Shaping a minibinder against anti-sigma F factor

The binder covered a mostly helical surface of anti-sigma F factor, a protein from bacteria of the Terrabacteria group. Nonpolar side chains from one helix and a neighboring loop lay along this surface, with several glutamates around them.

Target sequence: MHNEMKSSFLAKSENVIYARTIAVGFLLNLNLEMGVLNEIKTVISEAVTNAIVHGYGSDPSEWVHLNMKYDDEAIEMEVIDYGIGIEDVEKAKEPLYSTKVDEERAGLGFTIMEVFTDRLDVISSLGRGTTVKMKKKYYAK

Starting binder, a minibinder of 93 residues: EDEDEEEEELEEYIEEMFRRLKRYFIKEFKRARRRYRRFGDDDDFEESIIRYVRRFFNRNRDRFIEDFGLSPDEVEEFEDYIKRKLVREVKKD

Backbone model:
């Protein structure tokens, strides 16, 4: 079993819901448990929101890309922006990075992405945008 | 009352989800504590844990309620449970 899709949409807040909707539609044939599906919806919402708000500063003329594929064992999800990027990905992923008094960094939702997926890869540098890759193992039926 | 099997399956899923979340926090904060122990006060570290968990639950409260079907009180109970267990476990090290 194998399927793949690629999508693009403008960096508008309303398209977070669109992204969740097309992801659910793409996965319908897998008959995922509702909890698993809700976890996938959550991580896609976080990654797409990061691209819109952090990556592009909510500039609605920019484009977010959501790519997905699955086989018999796993679902892979990829969210791509060409926005400002993340200077230090490892610090952005650390739970306590933003709890220091004067170092406020808006939470990028990586914690819940780490917990709800089996693999999270963030590829980013300043001025080059961000690619968030997620892999989730699933047991159909 | 109830469809016992369906309610039990949902309750088990939710409990396992929060166990995964708890395990993740314990692992990450023990790692963070080892990195920052020589530069920080233990009381400040505990407060940082509590603040982070509060922010995490505030960020995700609507999802836990709307998507996962928890009541607001249940979300608060899980938040408090995780704060207590996390502080206790991180201090053991």
């Amino acid at each position: 079993m194998h399927n793949e899709m690629k999508s693009s949409f403008l960096a508008k807040s309303e398209n977070v819901i669109y992204a969740r909707t097309i992801a659910v539609g793409f996965l319908l044939n897998l008959n995922l448990e509702m909890g698993v599906l809700n976890e996938i919806k959550t991580v896609i919402s976080e990654a797409v929101t990061n691209a819109i708000v952090h990556g592009y500063g909510s500039d609605p003329s920019e484009w977010v890309h959501l790519n997905m594929k699955y086989d018999d064992e796993a679902i892979e999800m990829e969210v791509i922006d060409y926005g400002i990027g993340i200077e230090d990905v490892e610090k952005a992923k650390e739970p306590l990075y933003s709890t220091k008094v004067d170092e406020e960094r808006a939470g990028l939702g990586f914690t819940i992405m780490e917990v709800f997926t089996d693999r999270l890869d963030v590829i980013s540098s300043l001025g080059r945008g961000t690619t968030v890759k997620m892999k989730k193992k699933y047991y159909a039926k | 009352e109830d469809e016992d099997e369906e309610e039990e399956e949902l309750e088990e899923y939710i409990e396992e989800m929060f166990r995964r979340l708890k395990r993740y926090f314990i692992k990450e904060f023990k790692r963070a504590r080892r990195r920052y122990r020589r530069f920080g006060d233990d009381d400040d570290f505990e407060e940082s844990i509590i603040r982070y968990v509060r922010r995490f639950f505030n960020r995700n409260r609507d999802r836990f309620i709307e998507d996962f079907g928890l009541s607001p009180d249940e979300v608060e109970e899980f938040e408090d449970y995780i704060k207590r267990k996390l502080v206790r476990e991180v201090k053991k090290d």

All structures and binding outcomes here were predicted by computer, and none was measured.

The binder met the target with its first two helices. From the first, Met17, Leu21, Tyr24 and Phe25 covered the target's Thr111, Val115 and Phe116, while Phe29 lay against the target's loop at Pro95 and Leu96. The second ran from that loop past the target's Ile112 to its Glu46 and Asn38. Each variant was built on the baseline, the best design so far, and compared with it.

Given the changes Tyr24 to Lys, Phe29 to Leu, Ala32 to Ile and Ser48 to His, the first variant was expected to fall far short of the baseline in binding. Tyr24 had rested on the target's Thr111, Glu114 and Val115, and the other three had surrounded its Leu96. Larger side chains at 32 and 48 may have crowded that leucine, but the variant could not be placed reliably on the target, so the cause remained uncertain.

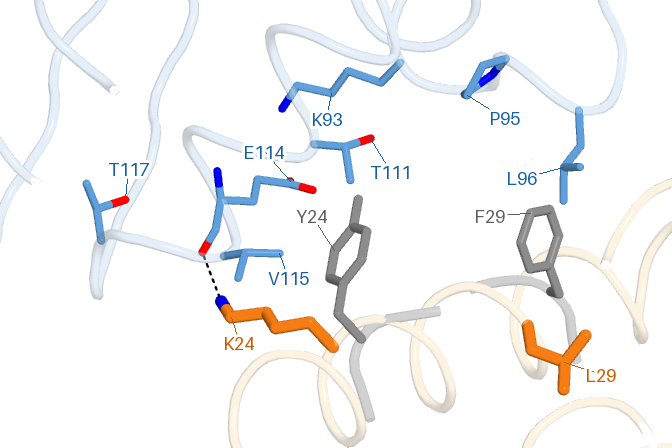
Tyr24 to Lys and Phe29 to Leu near the target's Pro95, Leu96, Glu114 and Val115, with old side chains gray, new ones orange and target residues blue. Throughout, dashed lines are the polar contacts of just the one model drawn; the text counts only contacts that most of the models share.

With Phe29 to Glu, Arg51 to Met, Phe56 to Met and Asp67 to Tyr, predicted affinity dropped sharply, and again no dependable complex emerged. Glu29 brought a charge to a position facing the target's nonpolar Pro95 and Leu96, and Tyr67 could not reproduce the aspartate's salt bridge to target Arg20. Either could have been costly.

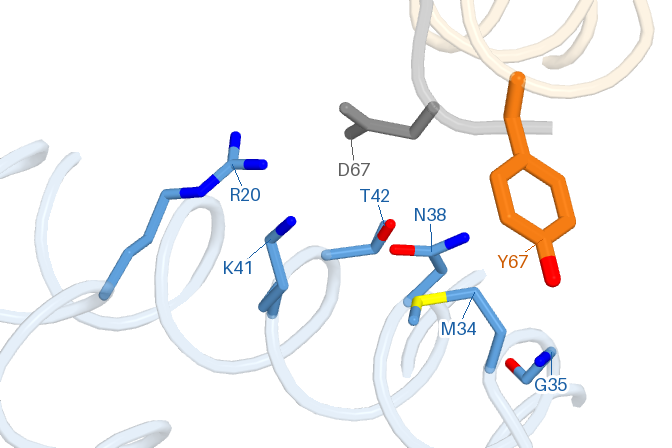
Asp67 to Tyr near the target's Arg20, Asn38 and Thr42, with the variant laid onto the baseline pose.

The variant combining Met17 to Lys, Arg35 to Ala, Phe45 to Tyr and Arg51 to Ala had an estimated affinity far below the baseline's. Its position on the target was unresolved. Met17 and Phe45 had made nonpolar contacts with the target's Phe116 and Leu96, which more polar replacements might suit less well, and Ala35 could not keep the salt bridge to target Glu94.

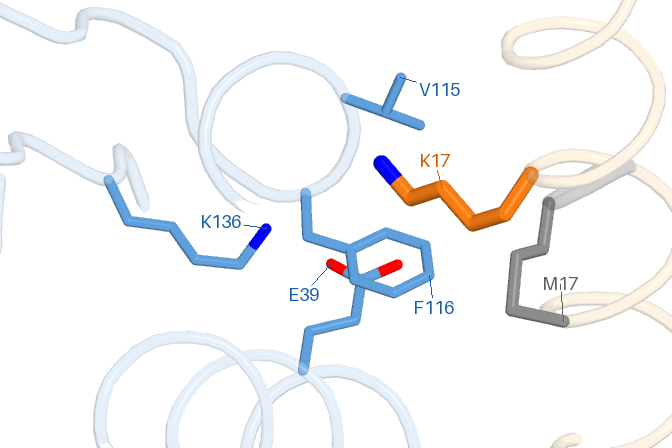
Met17 to Lys near the target's Glu39, Val115 and Phe116.

Given Tyr24 to Ile, Phe29 to Ile, Ala32 to Ser and Arg59 to Lys, the next variant was expected to bind about as well as the baseline. The binder shifted, and Ile29 lost steady contact with the target. Ile24 still touched the target's Glu114 and Val115, however, and Lys59 preserved the salt bridge to its Glu46. Neither aromatic ring therefore seemed indispensable. The starting design remained the baseline.

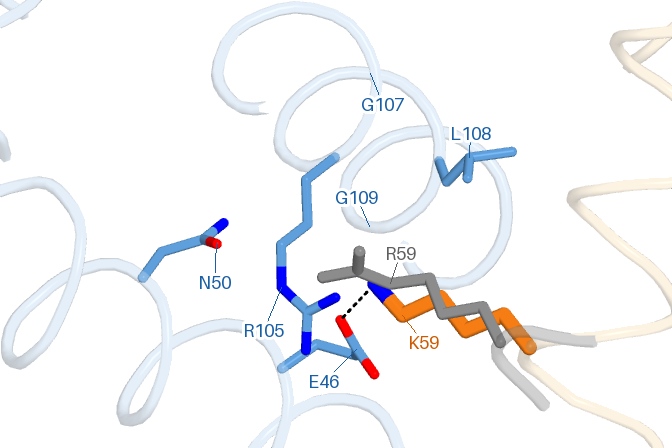
Arg59 to Lys near the target's Glu46, Gly107 and Leu108.

When Tyr24 to Lys, Glu28 to Met, Arg63 to Tyr and Lys83 to Ile were combined, predicted affinity increased. Lys24 stayed against the target's Val115 and added a salt bridge to its Glu114, while Met28 offered target Pro95 a nonpolar neighbor in place of an acid. Tyr63 lay across the target's Thr42, Ser45 and Glu46, exchanging a salt bridge to that glutamate for a hydrogen bond. Ile83 made no lasting target contact. No single change could be credited, and all four entered the new baseline. Lys24 had also been in the first variant, a reminder that a group's result need not apply to each member.

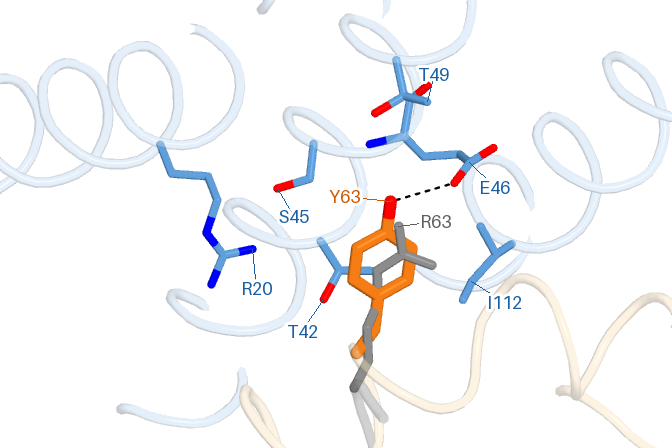
Arg63 to Tyr near the target's Thr42, Ser45 and Glu46.

For Met17 to Tyr, Met28 to Ile and Asp67 to Ala, the estimated affinity was much lower than that of the new baseline. Ala67 gave up the aspartate's links to the target's Arg20, Asn38 and Thr42. Tyr17 left target Phe116 for Glu39, and in the shifted complex the binder's Tyr13 lost its contact with that glutamate. Ile28 still reached target Pro95, so the damage probably lay at the other end of the interface.

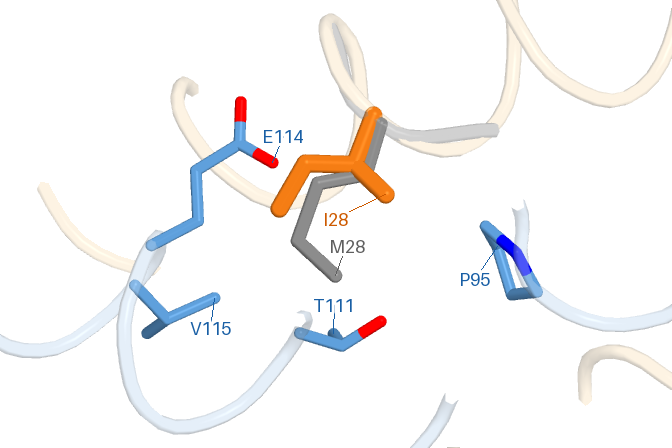
Met28 to Ile near the target's Pro95 and Glu114, with the old binder laid onto the new pose.

Given Arg55 to Ala, Phe56 to Tyr and Tyr63 to His, the variant was expected to trail the baseline by a wide margin. No trustworthy arrangement was found. Alanine could not replace the salt bridge from Arg55 to target Glu104, Tyr56 added a hydroxyl where the ring had met the target's Leu108, Thr111 and Ile112, and the shorter His63 may not have reached target Glu46.

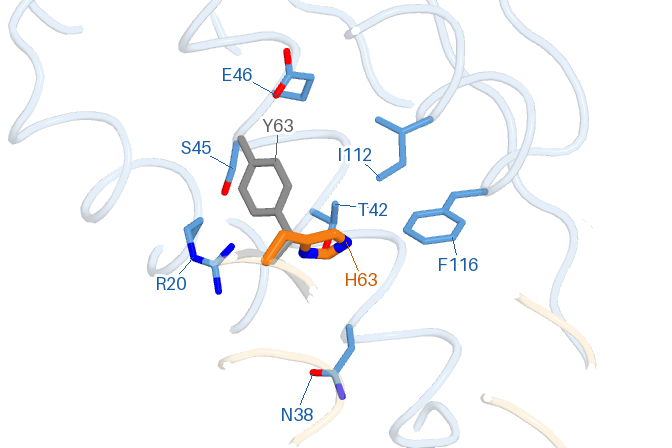
Tyr63 to His near the target's Thr42, Ser45 and Glu46, with the variant laid onto the baseline pose.

With Lys24 to Met, Phe25 to Met, Ser48 to Ala and Tyr63 to Trp, predicted affinity fell steeply. Met24 lacked the charge to pair with target Glu114, and Met25 withdrew from target Thr111. Ala48 and Trp63 kept their predecessors' contacts, which pointed tentatively to the changes in the first helix.

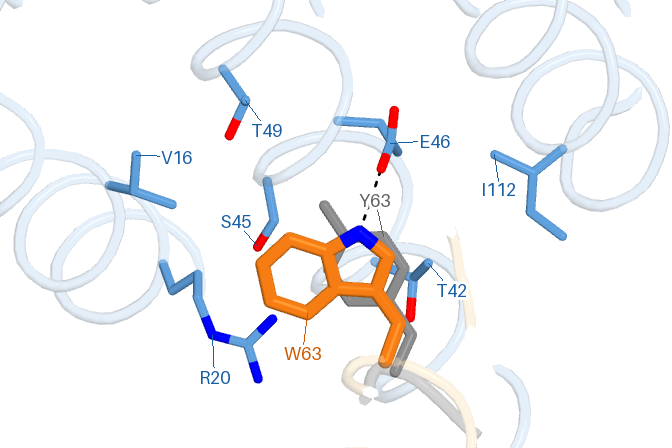
Tyr63 to Trp near the target's Thr42, Ser45 and Glu46.

The variant carrying Lys24 to Phe, Phe29 to Lys and Phe45 to Ala was estimated to have far less affinity than the baseline, and it found no well-defined seat. Both phenylalanines beside target Leu96 were gone, one replaced by a charge and the other by a methyl group. Phe24 also could not form the salt bridge to target Glu114.

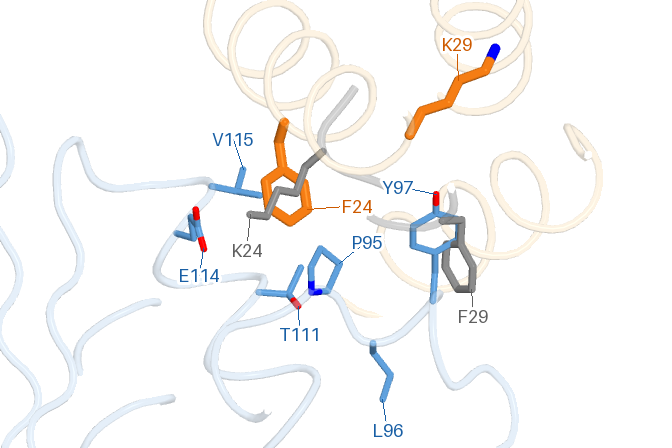
Lys24 to Phe and Phe29 to Lys near the target's Pro95, Leu96, Glu114 and Val115.

Given Lys24 to Glu, Phe29 to Tyr, Arg35 to Lys and Tyr52 to His, the variant was expected to bind less well than the baseline. Glu24 put a negative charge beside target Glu114, plausibly turning attraction into repulsion. Lys35 still paired with target Glu94 but lost the arginine's contacts with the target's Pro95 backbone and Tyr97. Tyr29 and His52 largely preserved the earlier packing.

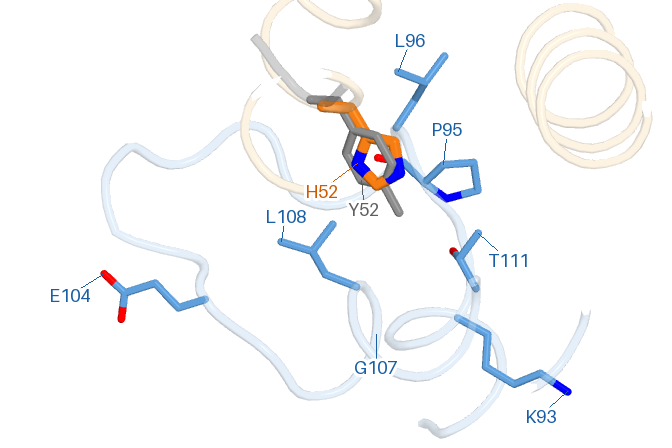
Tyr52 to His near the target's Pro95 and Leu108.

After Arg31 to Tyr, Phe56 to Tyr, Arg59 to Met and Asn60 to Tyr, predicted affinity decreased. The arginines' salt bridges to the target's Glu94 and Glu46 disappeared, while Tyr56 kept the same neighbors. Tyr60 gained hydrogen bonds to target Glu46 and the backbone of target Gly109, but the binder's Tyr63 lost its own bond to Glu46. The new bonds apparently did not repay these losses.

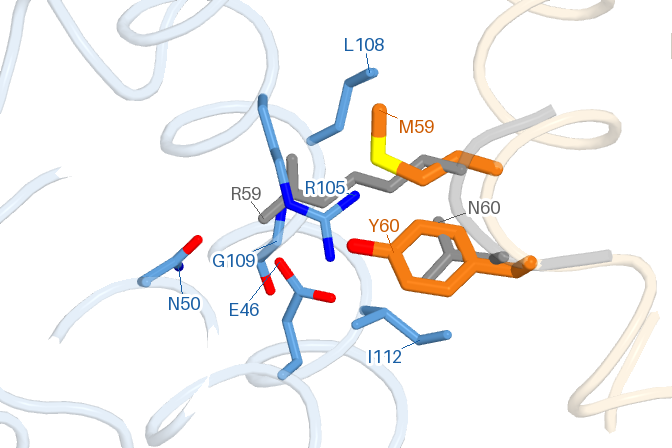
Arg59 to Met and Asn60 to Tyr near the target's Glu46, Leu108, Gly109 and Ile112.

For Tyr13 to Ile, Phe45 to Val, Phe56 to Tyr and Arg59 to Gln, estimated affinity lay far below the baseline's. The complex was too uncertain to inspect. Isoleucine could not make the hydrogen bonds from Tyr13 to the target's Gly35 and Glu39, valine offered less surface to its Leu96, and neutral glutamine could not form a salt bridge with its Glu46.

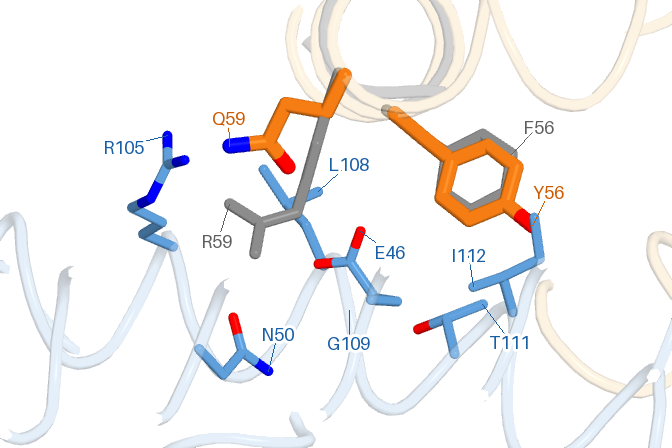
Arg59 to Gln and Phe56 to Tyr near the target's Glu46, Leu108 and Ile112, with the variant laid onto the baseline pose.

Given Phe39 to Tyr, Phe56 to Leu and Asn60 to Leu, the variant was expected to surpass the baseline by a wide margin. Tyr39 had no steady contact with the target. Leu56 touched the target's Leu108, Thr111 and Ile112 as phenylalanine had, and Leu60 replaced a polar amide against Ile112. In the binder's first helix, Leu21, Phe25 and Met28 gained contacts with the target's Phe116, Val115 and Glu114, respectively, although a few contacts were lost elsewhere. The leucines may have fitted this nonpolar patch better and let both helices settle onto it. All three changes were carried into the new baseline.

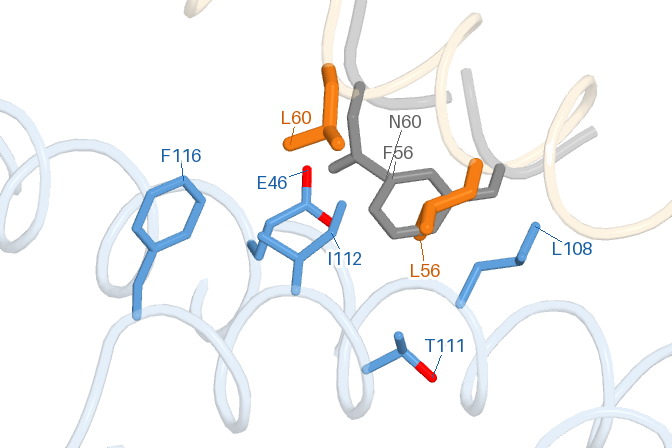
Phe56 to Leu and Asn60 to Leu near the target's Leu108, Thr111 and Ile112.

With Ala32 to Ile, Ser48 to Ala and Tyr52 to Phe, predicted affinity declined from this new level. Ile32 rested on target Pro95 and Ala48 stayed on target Leu96. Phe52 remained well surrounded but lacked the hydroxyl that had bonded to target Thr111, and the binder's Met28 left target Glu114. Extra nonpolar surface did not appear to compensate.

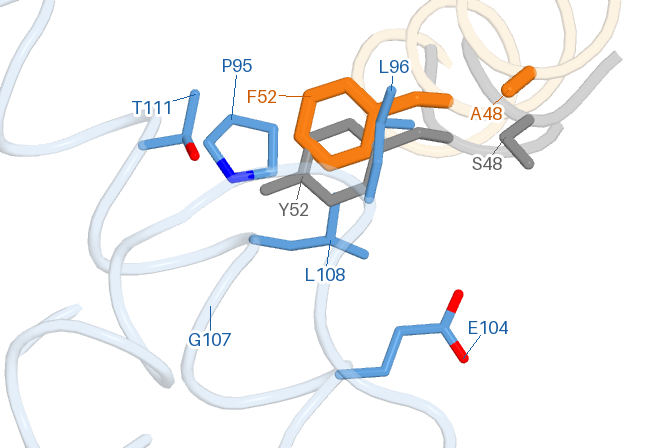
Tyr52 to Phe and Ser48 to Ala near the target's Pro95, Leu96 and Thr111.

The variant with Phe45 to Ala, Tyr52 to Phe, Arg59 to His and Gly69 to Lys had a much lower estimated affinity than the baseline. The bond to target Thr111 was again missing. In addition, Ala45 no longer reached target Leu96, and His59 made a hydrogen bond to target Glu46 in place of a salt bridge, which may have deepened the loss. Lys69 did not engage the target.

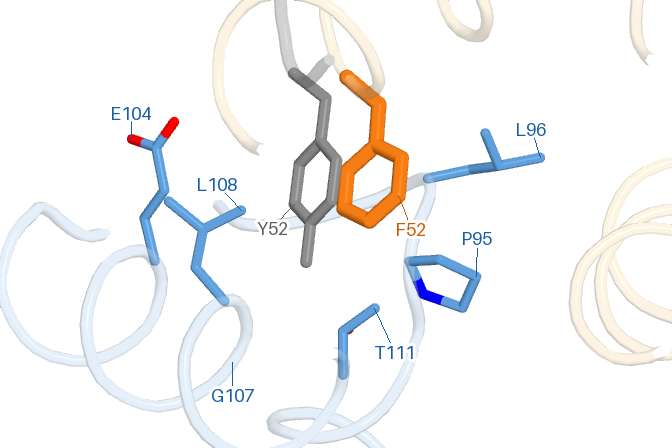
Tyr52 to Phe near the target's Pro95, Leu96, Leu108 and Thr111.

Given Arg51 to Pro, Arg55 to Phe and Tyr63 to Arg, the variant was expected to bind far more weakly than the baseline. Arg51 and Arg55 had both paired with target Glu104, and proline also tends to disrupt a helix. Arg63 did not recover the salt bridge to target Glu46 seen in the starting design, and instead lay near the like charge of target Arg20.

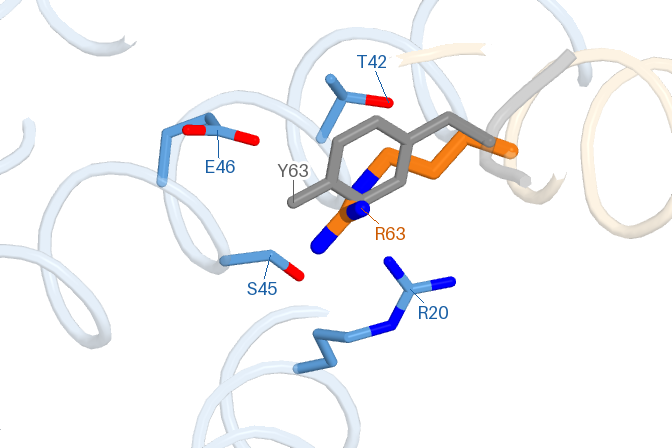
Tyr63 to Arg near the target's Arg20, Thr42 and Ser45.

When Ala32 to Leu, Arg55 to Tyr, Leu56 to Tyr and Tyr63 to Arg were made together, predicted affinity decreased greatly. Leu32 touched target Pro95, but Tyr55 only grazed target Glu104, and Arg63 again approached target Arg20. The contacts recently gained by the binder's Leu21, Phe25 and Met28 vanished, consistent with a ring at 56 holding the first helix slightly away.

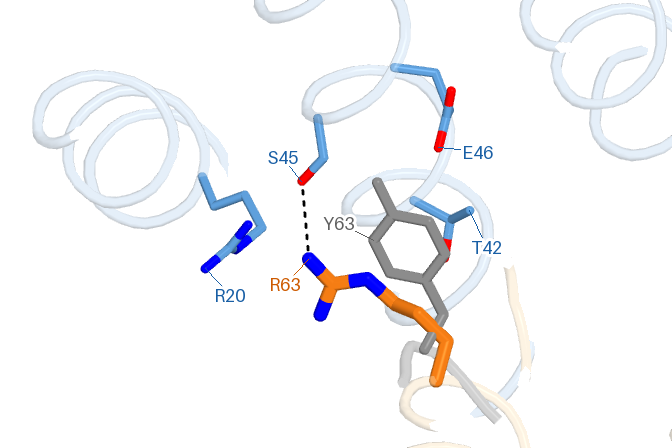
Tyr63 to Arg beside the target's Arg20, Thr42, Ser45 and Glu46.

For Leu56 to Trp, Tyr63 to Trp and Asp67 to Glu, estimated affinity was lower than the baseline's. Trp56 reached the target's Val115 and Phe116, while the binder's Phe25 and Leu21 lost their respective contacts there, suggesting that the large ring competed with its own neighbors. Trp63 moved away from target Glu46, and Glu67 kept the salt bridge to target Lys41 but lost the one to target Arg20.

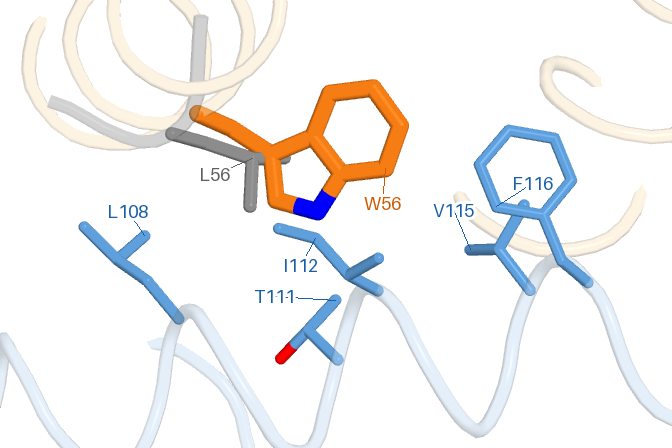
Leu56 to Trp near the target's Leu108, Ile112, Val115 and Phe116.

Given Arg31 to Pro, Tyr63 to Asp and Phe68 to Met, the variant was expected to fall far below the baseline in binding. Asp63 paired with target Arg20 but abandoned the tyrosine's contacts with the target's Thr42, Ser45 and Glu46. Met68 lost target Glu39, and the binder's Asp67 came away from target Asn38. Position 31 had little target contact before or after, although proline may have strained the first helix.

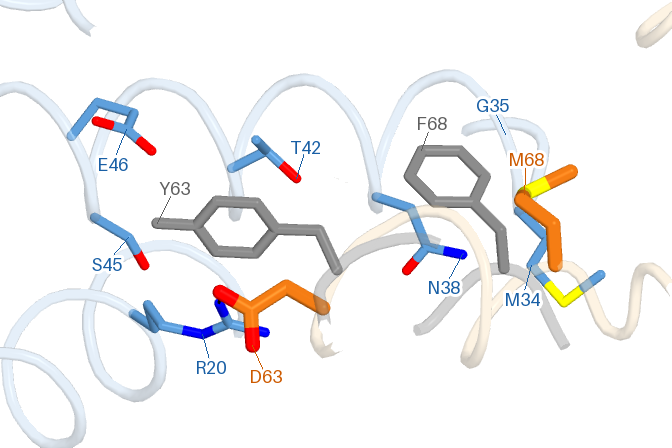
Tyr63 to Asp and Phe68 to Met near the target's Arg20, Gly35, Asn38 and Thr42.

The best design overall was thus the thirteenth variant, predicted to bind far better than the start and modelled with a confident interface. It carried Lys24, Met28, Tyr39, Leu56, Leu60, Tyr63 and Ile83. In this complex Lys24 bonded to the backbone of the target's Glu114 and Thr117 instead of forming its earlier salt bridge.

Final sequence: EDEDEEEEELEEYIEEMFRRLKRKFIKMFKRARRRYRRYGDDDDFEESIIRYVRRLFNRLRDYFIEDFGLSPDEVEEFEDYIIRKLVREVKKD

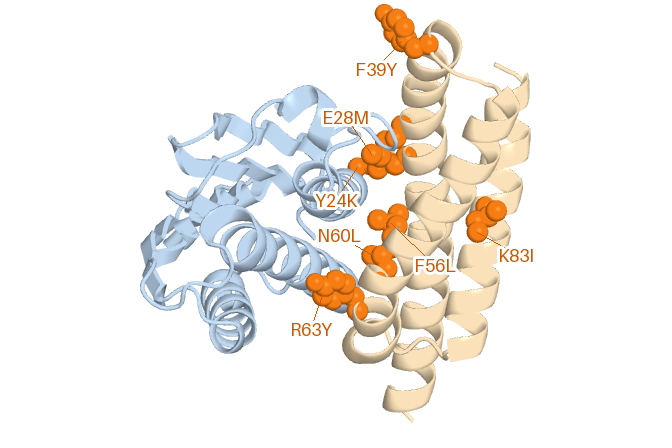
The final complex, with the target pale blue, the binder pale orange and side chains that differ from the start as orange spheres.

Because changes came in groups, the lessons for single positions remained inferences. At the center, the predictions favored moderately sized nonpolar side chains: the binder's Leu56 and Leu60 over the target's Leu108 and Ile112, and Met17, Leu21 and Phe25 over its Val115 and Phe116. At the target's Pro95 and Leu96, they favored Met28, Phe45 and Tyr52, whose hydroxyl also reached target Thr111. Around the edge, they favored the binder's Lys24 by target Glu114, arginines at 35, 51 and 55 facing the target's Glu94 and Glu104, and a positive charge at 59 facing its Glu46. Tyr13 by target Glu39, Tyr63 along the target's Thr42 to Glu46, and Asp67 by its Arg20 and Lys41 completed the interface. They disfavored bulky rings at 56, charges at 29, small side chains at 45, an acid at 24, prolines within the helices, and trading the salt bridges at 55, 59 or 67 for neutral side chains.